An antibody approaching this site on the DUF2218 domain-containing protein from Burkholderia faces a mixed surface. Aromatic and aliphatic side chains lie among lysine, arginines, histidines and acids, mostly on helices and loops. The chemical problem is to cover the greasy parts without stripping water from polar groups and leaving them with no partner.

The target sequence: MTARTMPNAQPAPFVSTAELTLPQADRVLFKLCKHYAIKVPVVFDEHRATVDFPYGVCRMLRTDDQLSLRCEADAADKLAQIQYVMDEHLALMSRNRQLVVEWQRA

The starting antibody Fv: VH: QVQLVQSGAEVKKPGASVKVSCKASGYNFADYYMNWVRQATGQGLEWMGWIYEDDDDTGYAQKFQGRVTMTRNTSISTAYMELSSLRSEDTAVYYCARVDEIMAIAKLDYWGQGTTVTVSS VL: QSVLTQPPSVSAAPGQKVTISCSGSSSNIERFTFSWYQQLPGTAPKLLIYDNNKRPSGIPDRFSGSKSGTSATLGITGLQTGDEADYYCGTLGSNRRSPLVFGGGTKLTVL

Co-folded model of the target and the binder:
Amino acid sequence: MTARTMPNAQPAPFVSTAELTLPQADRVLFKLCKHYAIKVPVVFDEHRATVDFPYGVCRMLRTDDQLSLRCEADAADKLAQIQYVMDEHLALMSRNRQLVVEWQRA
Amino acid sequence: QVQLVQSGAEVKKPGASVKVSCKASGYNFADYYMNWVRQATGQGLEWMGWIYEDDDDTGYAQKFQGRVTMTRNTSISTAYMELSSLRSEDTAVYYCARVDEIMAIAKLDYWGQGTTVTVSS
Amino acid sequence: QSVLTQPPSVSAAPGQKVTISCSGSSSNIERFTFSWYQQLPGTAPKLLIYDNNKRPSGIPDRFSGSKSGTSATLGITGLQTGDEADYYCGTLGSNRRSPLVFGGGTKLTVL
């Protein structure tokens, strides 16, 4: 772990979230997690996922066709990197190249 | 060990096309984007585009849109870059380079040896 | 004409320290992590620094990277004649359809 730390370990200081409605969100979540698991640690089931990128963490929660995303990193540029990777793969896995993810800084 | 081996040098006339190959070994070819970068003599690096597992999954720099086609044959772990309507300013060394967009997206960690394309009349 | 601006050349003597700058904008260098590439004469570029300040295996710690705002810096200490090369910064562009942009390159001469 090379992340900057404080006494009494704290969550990463940079967070962004997004909310999506996706057709067949259960299939999208599964495909996304299987793809990432080739290269990085992923823990997931039909409703939840945690993806441990080298530059931060993305957590996902699915309810029906709703997908909630929460990404965390210890630097703003690393958070933007997670957002970029998520944007690309969500578009790919949903077969919607025009998909736009609206990220909100928390 | 990761290795990218490119096809040999090409000499072309203006208006012709060139197709450069890049054969990969030492990793799962389908898991990575392949990028193409060119460098004219005494000039800097210029990104041309990328291709991923599916032919529909390409991205080209605006400058080359309409003249470049990137393809691959996954069964032989080979990527291709074809540039048409060649001009003298297309004279350059053309490189393939792998990026791992999941691990570090601005990371071209392995490069081919380069293919010199000379366009002259 | 490069989106990322580097000085065309720098020089220093063997054993000295040099820095090479890469100036960008809020839409690239400030927003995303960046990399540096070394290109020795007659060879393909080689990854030197990634994720702003990380070195691939085999790159000595006398090479370092840092970022402040819209500017990135490559530092080289203990200069050797074998360090004579062109150095390029690279990062993501403003959108995922043009994902990689490079600086114009800096020629390092070791005098």

All structures and effects on binding here were a prediction model's plausible guesses, not measurements. Antibody residues carry H: for the heavy chain or L: for the light chain and are numbered sequentially along each, rather than by an antibody scheme. Residues without a prefix belong to the target.

Step 1 tried H:D57→Q/H:I105→P on the target: a probable large improvement. In CDR-H2, aspartate had only grazed L92 and R97, whereas the longer glutamine lay against L92 and hydrogen-bonded to its backbone. Nearby, H:D55 gained a salt bridge to R95. In CDR-H3, proline kept isoleucine's contacts with Q81, Y84 and V85, and may have stiffened the loop. Neither edit could be credited alone, and both were carried forward.

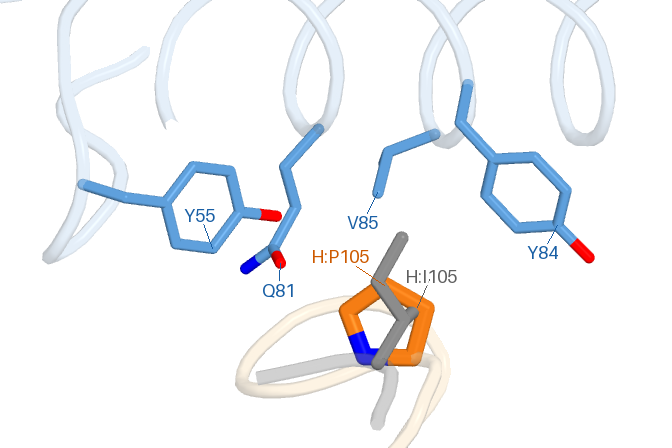
H:I105→P beside Y55, Q81, Y84 and V85, with the old side chain gray, the new one orange and target residues blue. Here and below, any dashes link polar atoms that lie close in one sampled model; only those that persist from model to model count as bonds in the text.

In step 2, the predicted effect of H:P105→S/L:R31→Y/L:F32→H was to weaken binding sharply. Serine gave up proline's nonpolar contacts and only brushed Q81. In CDR-L1, tyrosine settled against A76, where arginine had been loosely engaged, but histidine lost phenylalanine's hold on A80. The hydrogen bond from L:T33 to Q81 also disappeared. Poorer coverage of this helix was a plausible cause, and the edits were dropped.

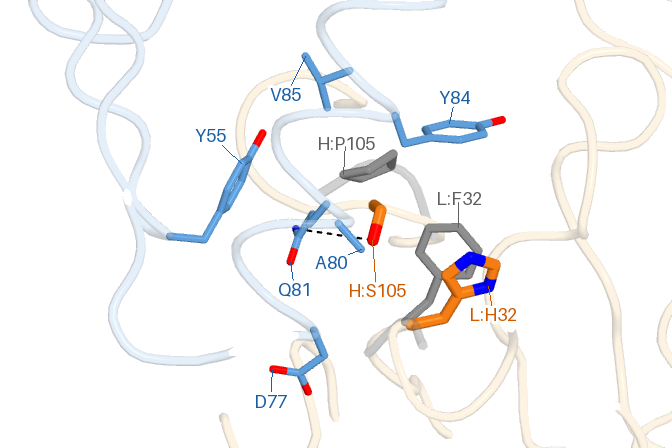
H:P105→S/L:F32→H with target residues D77, A80, Q81, Y84 and V85.

In the model, step 3's H:D55→Y/H:Q57→E appeared to leave binding no better or worse than in the best design so far. Tyrosine exchanged the R95 salt bridge for contact with M93. Glutamate stayed against L92 but swapped the backbone hydrogen bond for a salt bridge to R97, and H:P105 slipped off Y84. Gains and losses may have cancelled, and the pair was not kept.

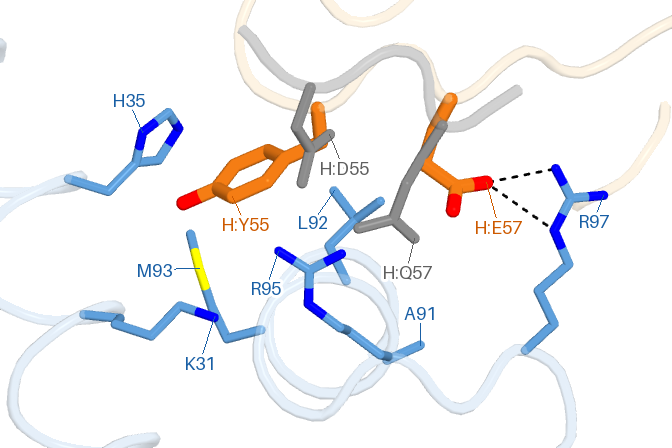
H:D55→Y/H:Q57→E with target residues L92, M93, R95 and R97.

Once H:D100→Y/L:F32→H was in the sequence at step 4, expected affinity was far lower. Tyrosine in CDR-H3 still touched K39 but had no charge to pair with it. Histidine in CDR-L1 only skimmed D77 and A80. Elsewhere, H:D31 lost contact with I38, H:Y32 with K39 and H:I102 with H35. Either edit could have caused the decline, and both were discarded.

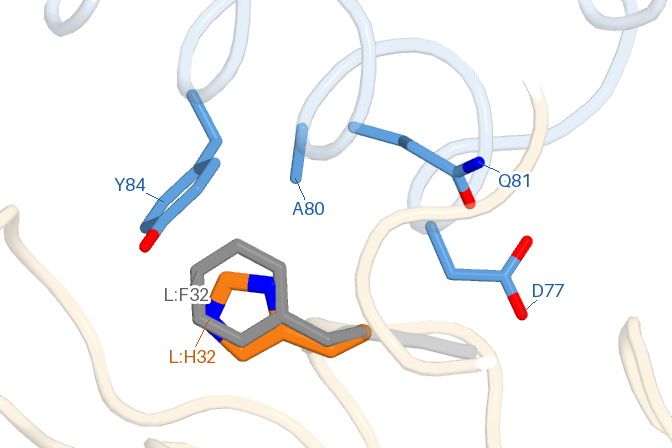
L:F32→H with target residues D77, A80, Q81 and Y84.

Step 5 assessed H:Y52→H, and the binder was predicted to perform like the best design so far. This CDR-H2 tyrosine had touched H35 and L92 and hydrogen-bonded to H35; the smaller ring retained only L92. Among other shifts, H:T58 gained a backbone hydrogen bond to R97. The bond to H35 therefore looked dispensable, although tyrosine stayed in the design.

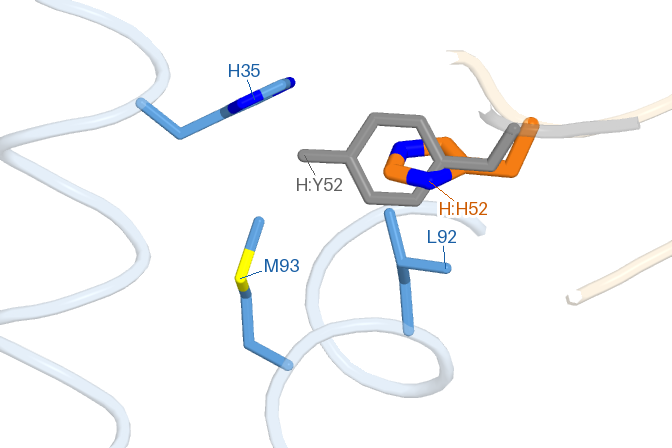
H:Y52→H with target residues H35, L92 and M93.

According to the model, H:Y52→L/H:D100→W/L:F32→H in step 6 likely diminished binding greatly. Leucine found no lasting contact where tyrosine had met H35 and L92. Tryptophan lay across K39 and P54 without replacing the salt bridge, and histidine again sat loosely near A80. H:D55 also lost its pairing with R95. New contacts, including H:W50 with Y84, apparently could not compensate, and the set was rejected.

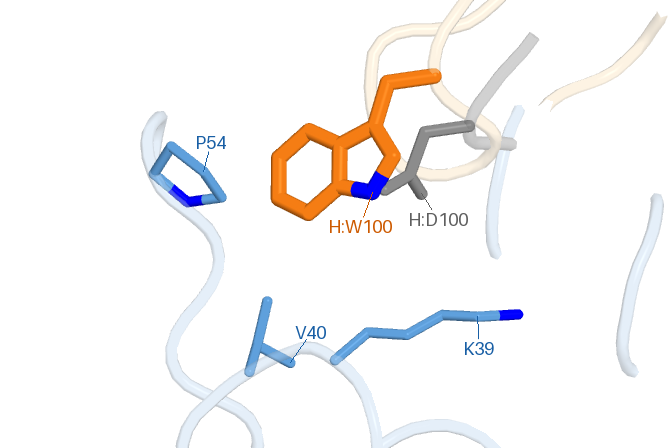
H:D100→W with target residues K39, V40 and P54.

Step 7 put H:Y32→T/H:Y33→R/H:A104→F against the target: probably a wash. In CDR-H1, threonine largely let go of K39, while arginine traded contact with L92 for a salt bridge to E88. In CDR-H3, phenylalanine reached P54 and Y55, where alanine had merely grazed Q81. The new charge pair and aromatic contact looked chemically sensible, but the combination brought no net gain and was left behind.

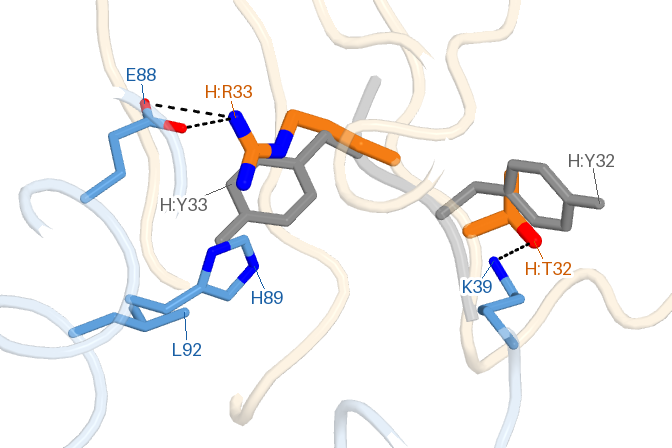
H:Y32→T/H:Y33→R with target residues K39, E88, H89 and L92.

What H:D31→W did to modelled binding in step 8 was leave it about as it was. Like aspartate, tryptophan at this CDR-H1 position touched I38 and made a backbone hydrogen bond to K39, and it also leaned on that lysine. A bond made through the backbone can survive a change of side chain, which may explain the tolerance. Aspartate was retained.

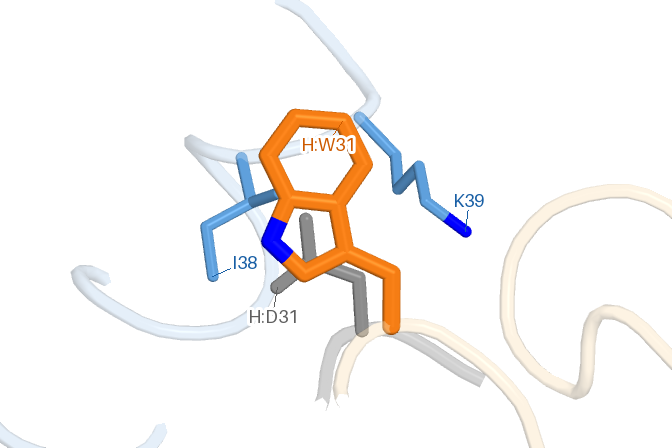
H:D31→W with target residues I38 and K39.

In step 9, H:P105→L appeared in the model to leave the antibody worse at binding. Leucine met Q81, Y84 and V85 just as proline had, so the contacts did not explain the loss. One possibility is that proline's ring, which restricts the backbone, held CDR-H3 in a useful shape that a flexible hydrophobic residue could not. Proline stayed.

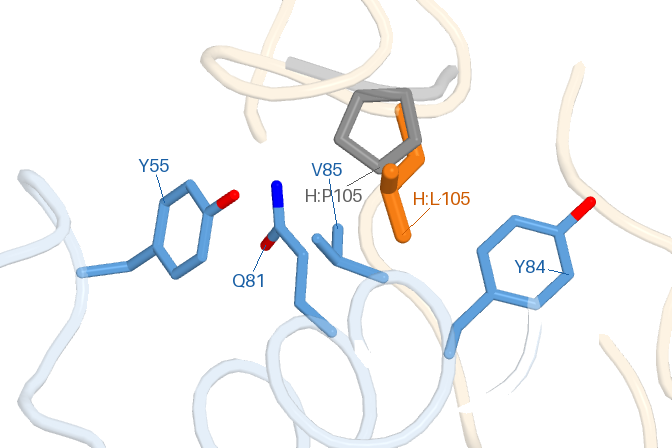
H:P105→L with target residues Y55, Q81, Y84 and V85.

With H:Y52→T/H:I102→F/L:P99→S in place at step 10, computed affinity was much lower. Threonine lost tyrosine's contacts with H35 and L92. In CDR-H3, isoleucine had nestled among H35, Y36, K39, V40 and F53. Phenylalanine left H35, added V85 and H89, and kept the backbone bond to Y55. Neither residue at L:99 in CDR-L3 touched the target steadily, but nearby L:R96 lost its hydrogen bond to the backbone of the target's L99. The cause could not be isolated, and nothing was kept.

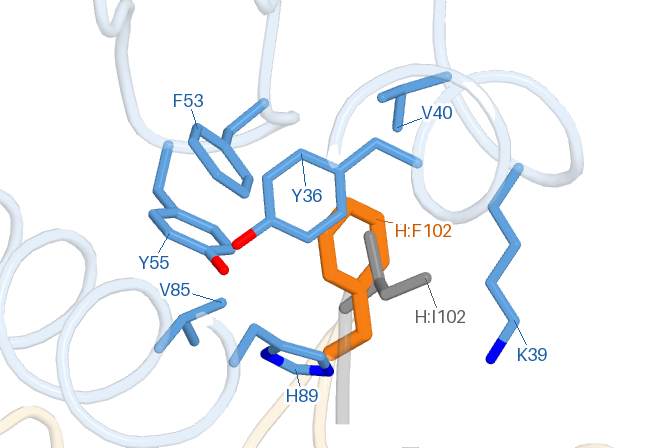
H:I102→F with target residues Y36, K39, V40, F53, V85 and H89.

Step 11 assessed H:E101→D/H:M103→L/L:R97→N, and the binder was predicted to outperform the best design so far. Glutamate in CDR-H3 had hovered near Y84, V85 and H89; the shorter aspartate hydrogen-bonded to H35 and H89, suggesting a better-placed carboxylate. Leucine preserved methionine's contacts with K39 and P54. Position L:97 made no stable contact before or after, while H:W50 came to rest on the target's R97. All three edits were carried forward.

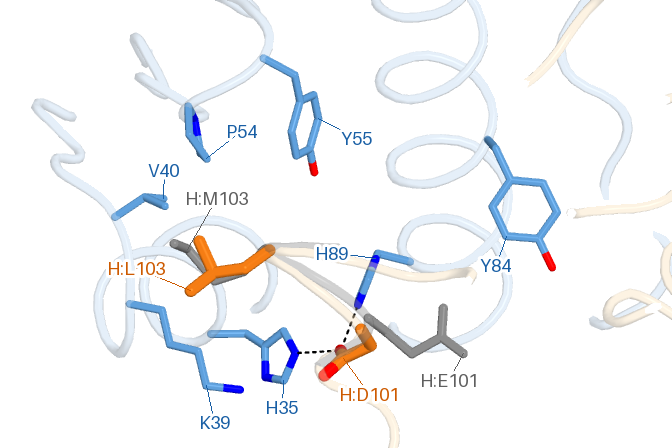
H:E101→D/H:M103→L with target residues H35, K39, P54 and H89.

From what the model said, H:K107→I in step 12 likely enhanced binding. Neither lysine nor isoleucine at this CDR-H3 position touched the target consistently, so the contacts offered no explanation. Removing a positive charge or adding a branched hydrophobic side chain might have altered how the loop sat. The edit joined the best design so far.

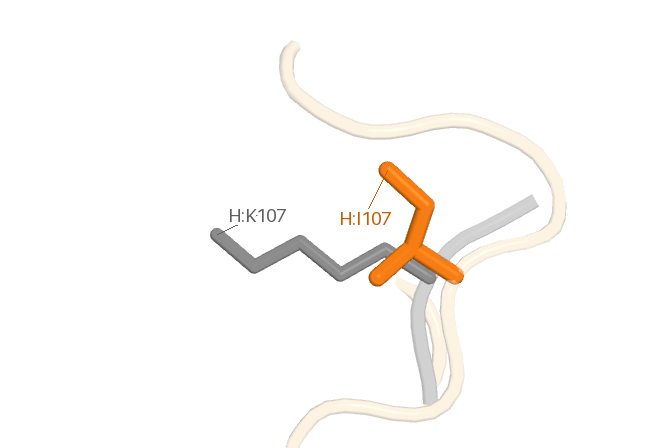
H:K107→I, with no target residue close enough to be drawn.

Step 13 tested H:Y32→D/H:P105→H on the target: a probable large impairment. Aspartate replaced tyrosine's packing against K39 with a salt bridge, and H:D101 paired with that lysine too, but H:D31 lost its backbone bond there. Histidine hydrogen-bonded to Q81 and kept Y84, while giving up proline's contacts with Y55 and V85. The added polar bonds apparently did not make up for lost packing or loop shape, and both edits were dropped.

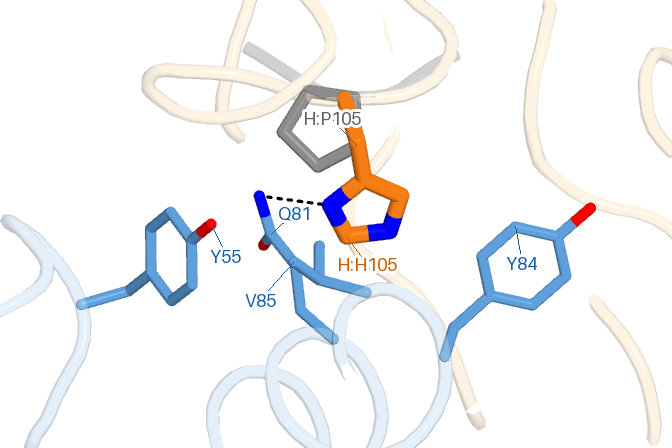
H:P105→H with target residues Y55, Q81, Y84 and V85.

In step 14, the expected effect of H:W50→N/H:L103→F/L:R31→K was to weaken binding. Asparagine in CDR-H2 lost the contact with R97, whose positive side chain is a natural partner for a tryptophan ring. Phenylalanine kept P54 but not K39. Lysine rested on A80 more firmly than arginine had, and H:Y33 gained a hydrogen bond to H89. The losses presumably weighed more, and the edits were set aside.

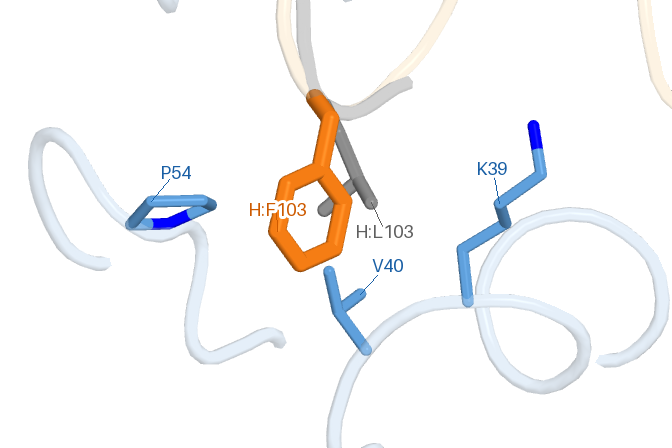
H:L103→F with target residues K39, V40 and P54.

In the model, step 15's H:L103→M appeared to leave the antibody no better or worse at binding. Both side chains lay against K39 and P54, and leucine was kept. Because this reversed one part of step 11, it suggested that the earlier gain came from H:E101→D, L:R97→N or both.

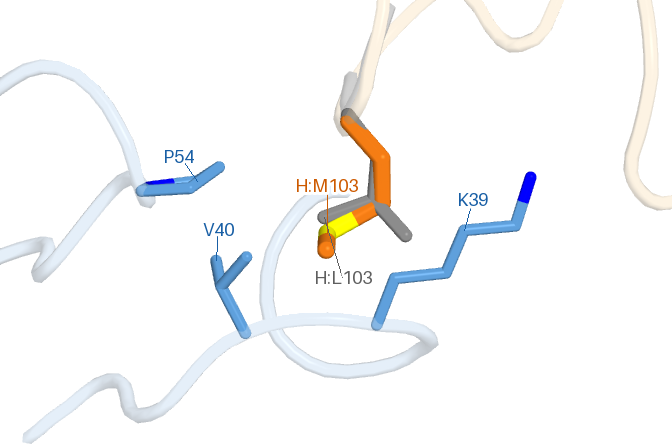
H:L103→M with target residues K39, V40 and P54.

The best design overall emerged from step 12. It carried H:D57→Q/H:E101→D/H:M103→L/H:I105→P/H:K107→I/L:R97→N and was predicted to bind far better than the start.

Its sequence: VH: QVQLVQSGAEVKKPGASVKVSCKASGYNFADYYMNWVRQATGQGLEWMGWIYEDDDQTGYAQKFQGRVTMTRNTSISTAYMELSSLRSEDTAVYYCARVDDILAPAILDYWGQGTTVTVSS VL: QSVLTQPPSVSAAPGQKVTISCSGSSSNIERFTFSWYQQLPGTAPKLLIYDNNKRPSGIPDRFSGSKSGTSATLGITGLQTGDEADYYCGTLGSNRNSPLVFGGGTKLTVL

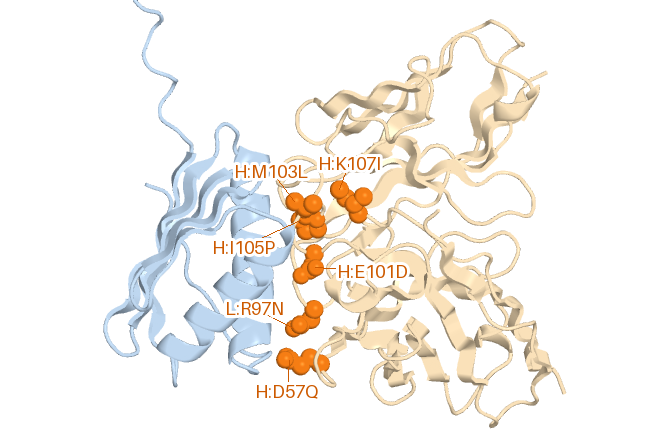
The final complex, with the target pale blue, the binder pale orange and side chains that differ from the start shown as orange spheres.

The predictions favored an interface built around CDR-H3. It placed an acid at H:100 against K39, a short acid at H:101 between H35 and H89, and isoleucine at H:102 among Y36, V40 and F53. Leucine or methionine served equally at H:103, while proline at H:105 covered Q81, Y84 and V85. The cleanest preferences were for that proline over leucine and, away from the contact surface, isoleucine over lysine at H:107.

Around that core, the favored design set H:W50 against R97, a ring at H:52 and glutamine at H:57 against L92, and L:F32 against A80. Position H:31 tolerated much more bulk. The predictions argued against replacing H:P105 and, less certainly because the edits came in groups, against aromatics at H:100 or H:102, leucine or threonine at H:52, and histidine at L:32. They favored preserving close nonpolar packing and placing polar groups precisely, since an extra salt bridge or a bigger ring was no guarantee of better predicted binding.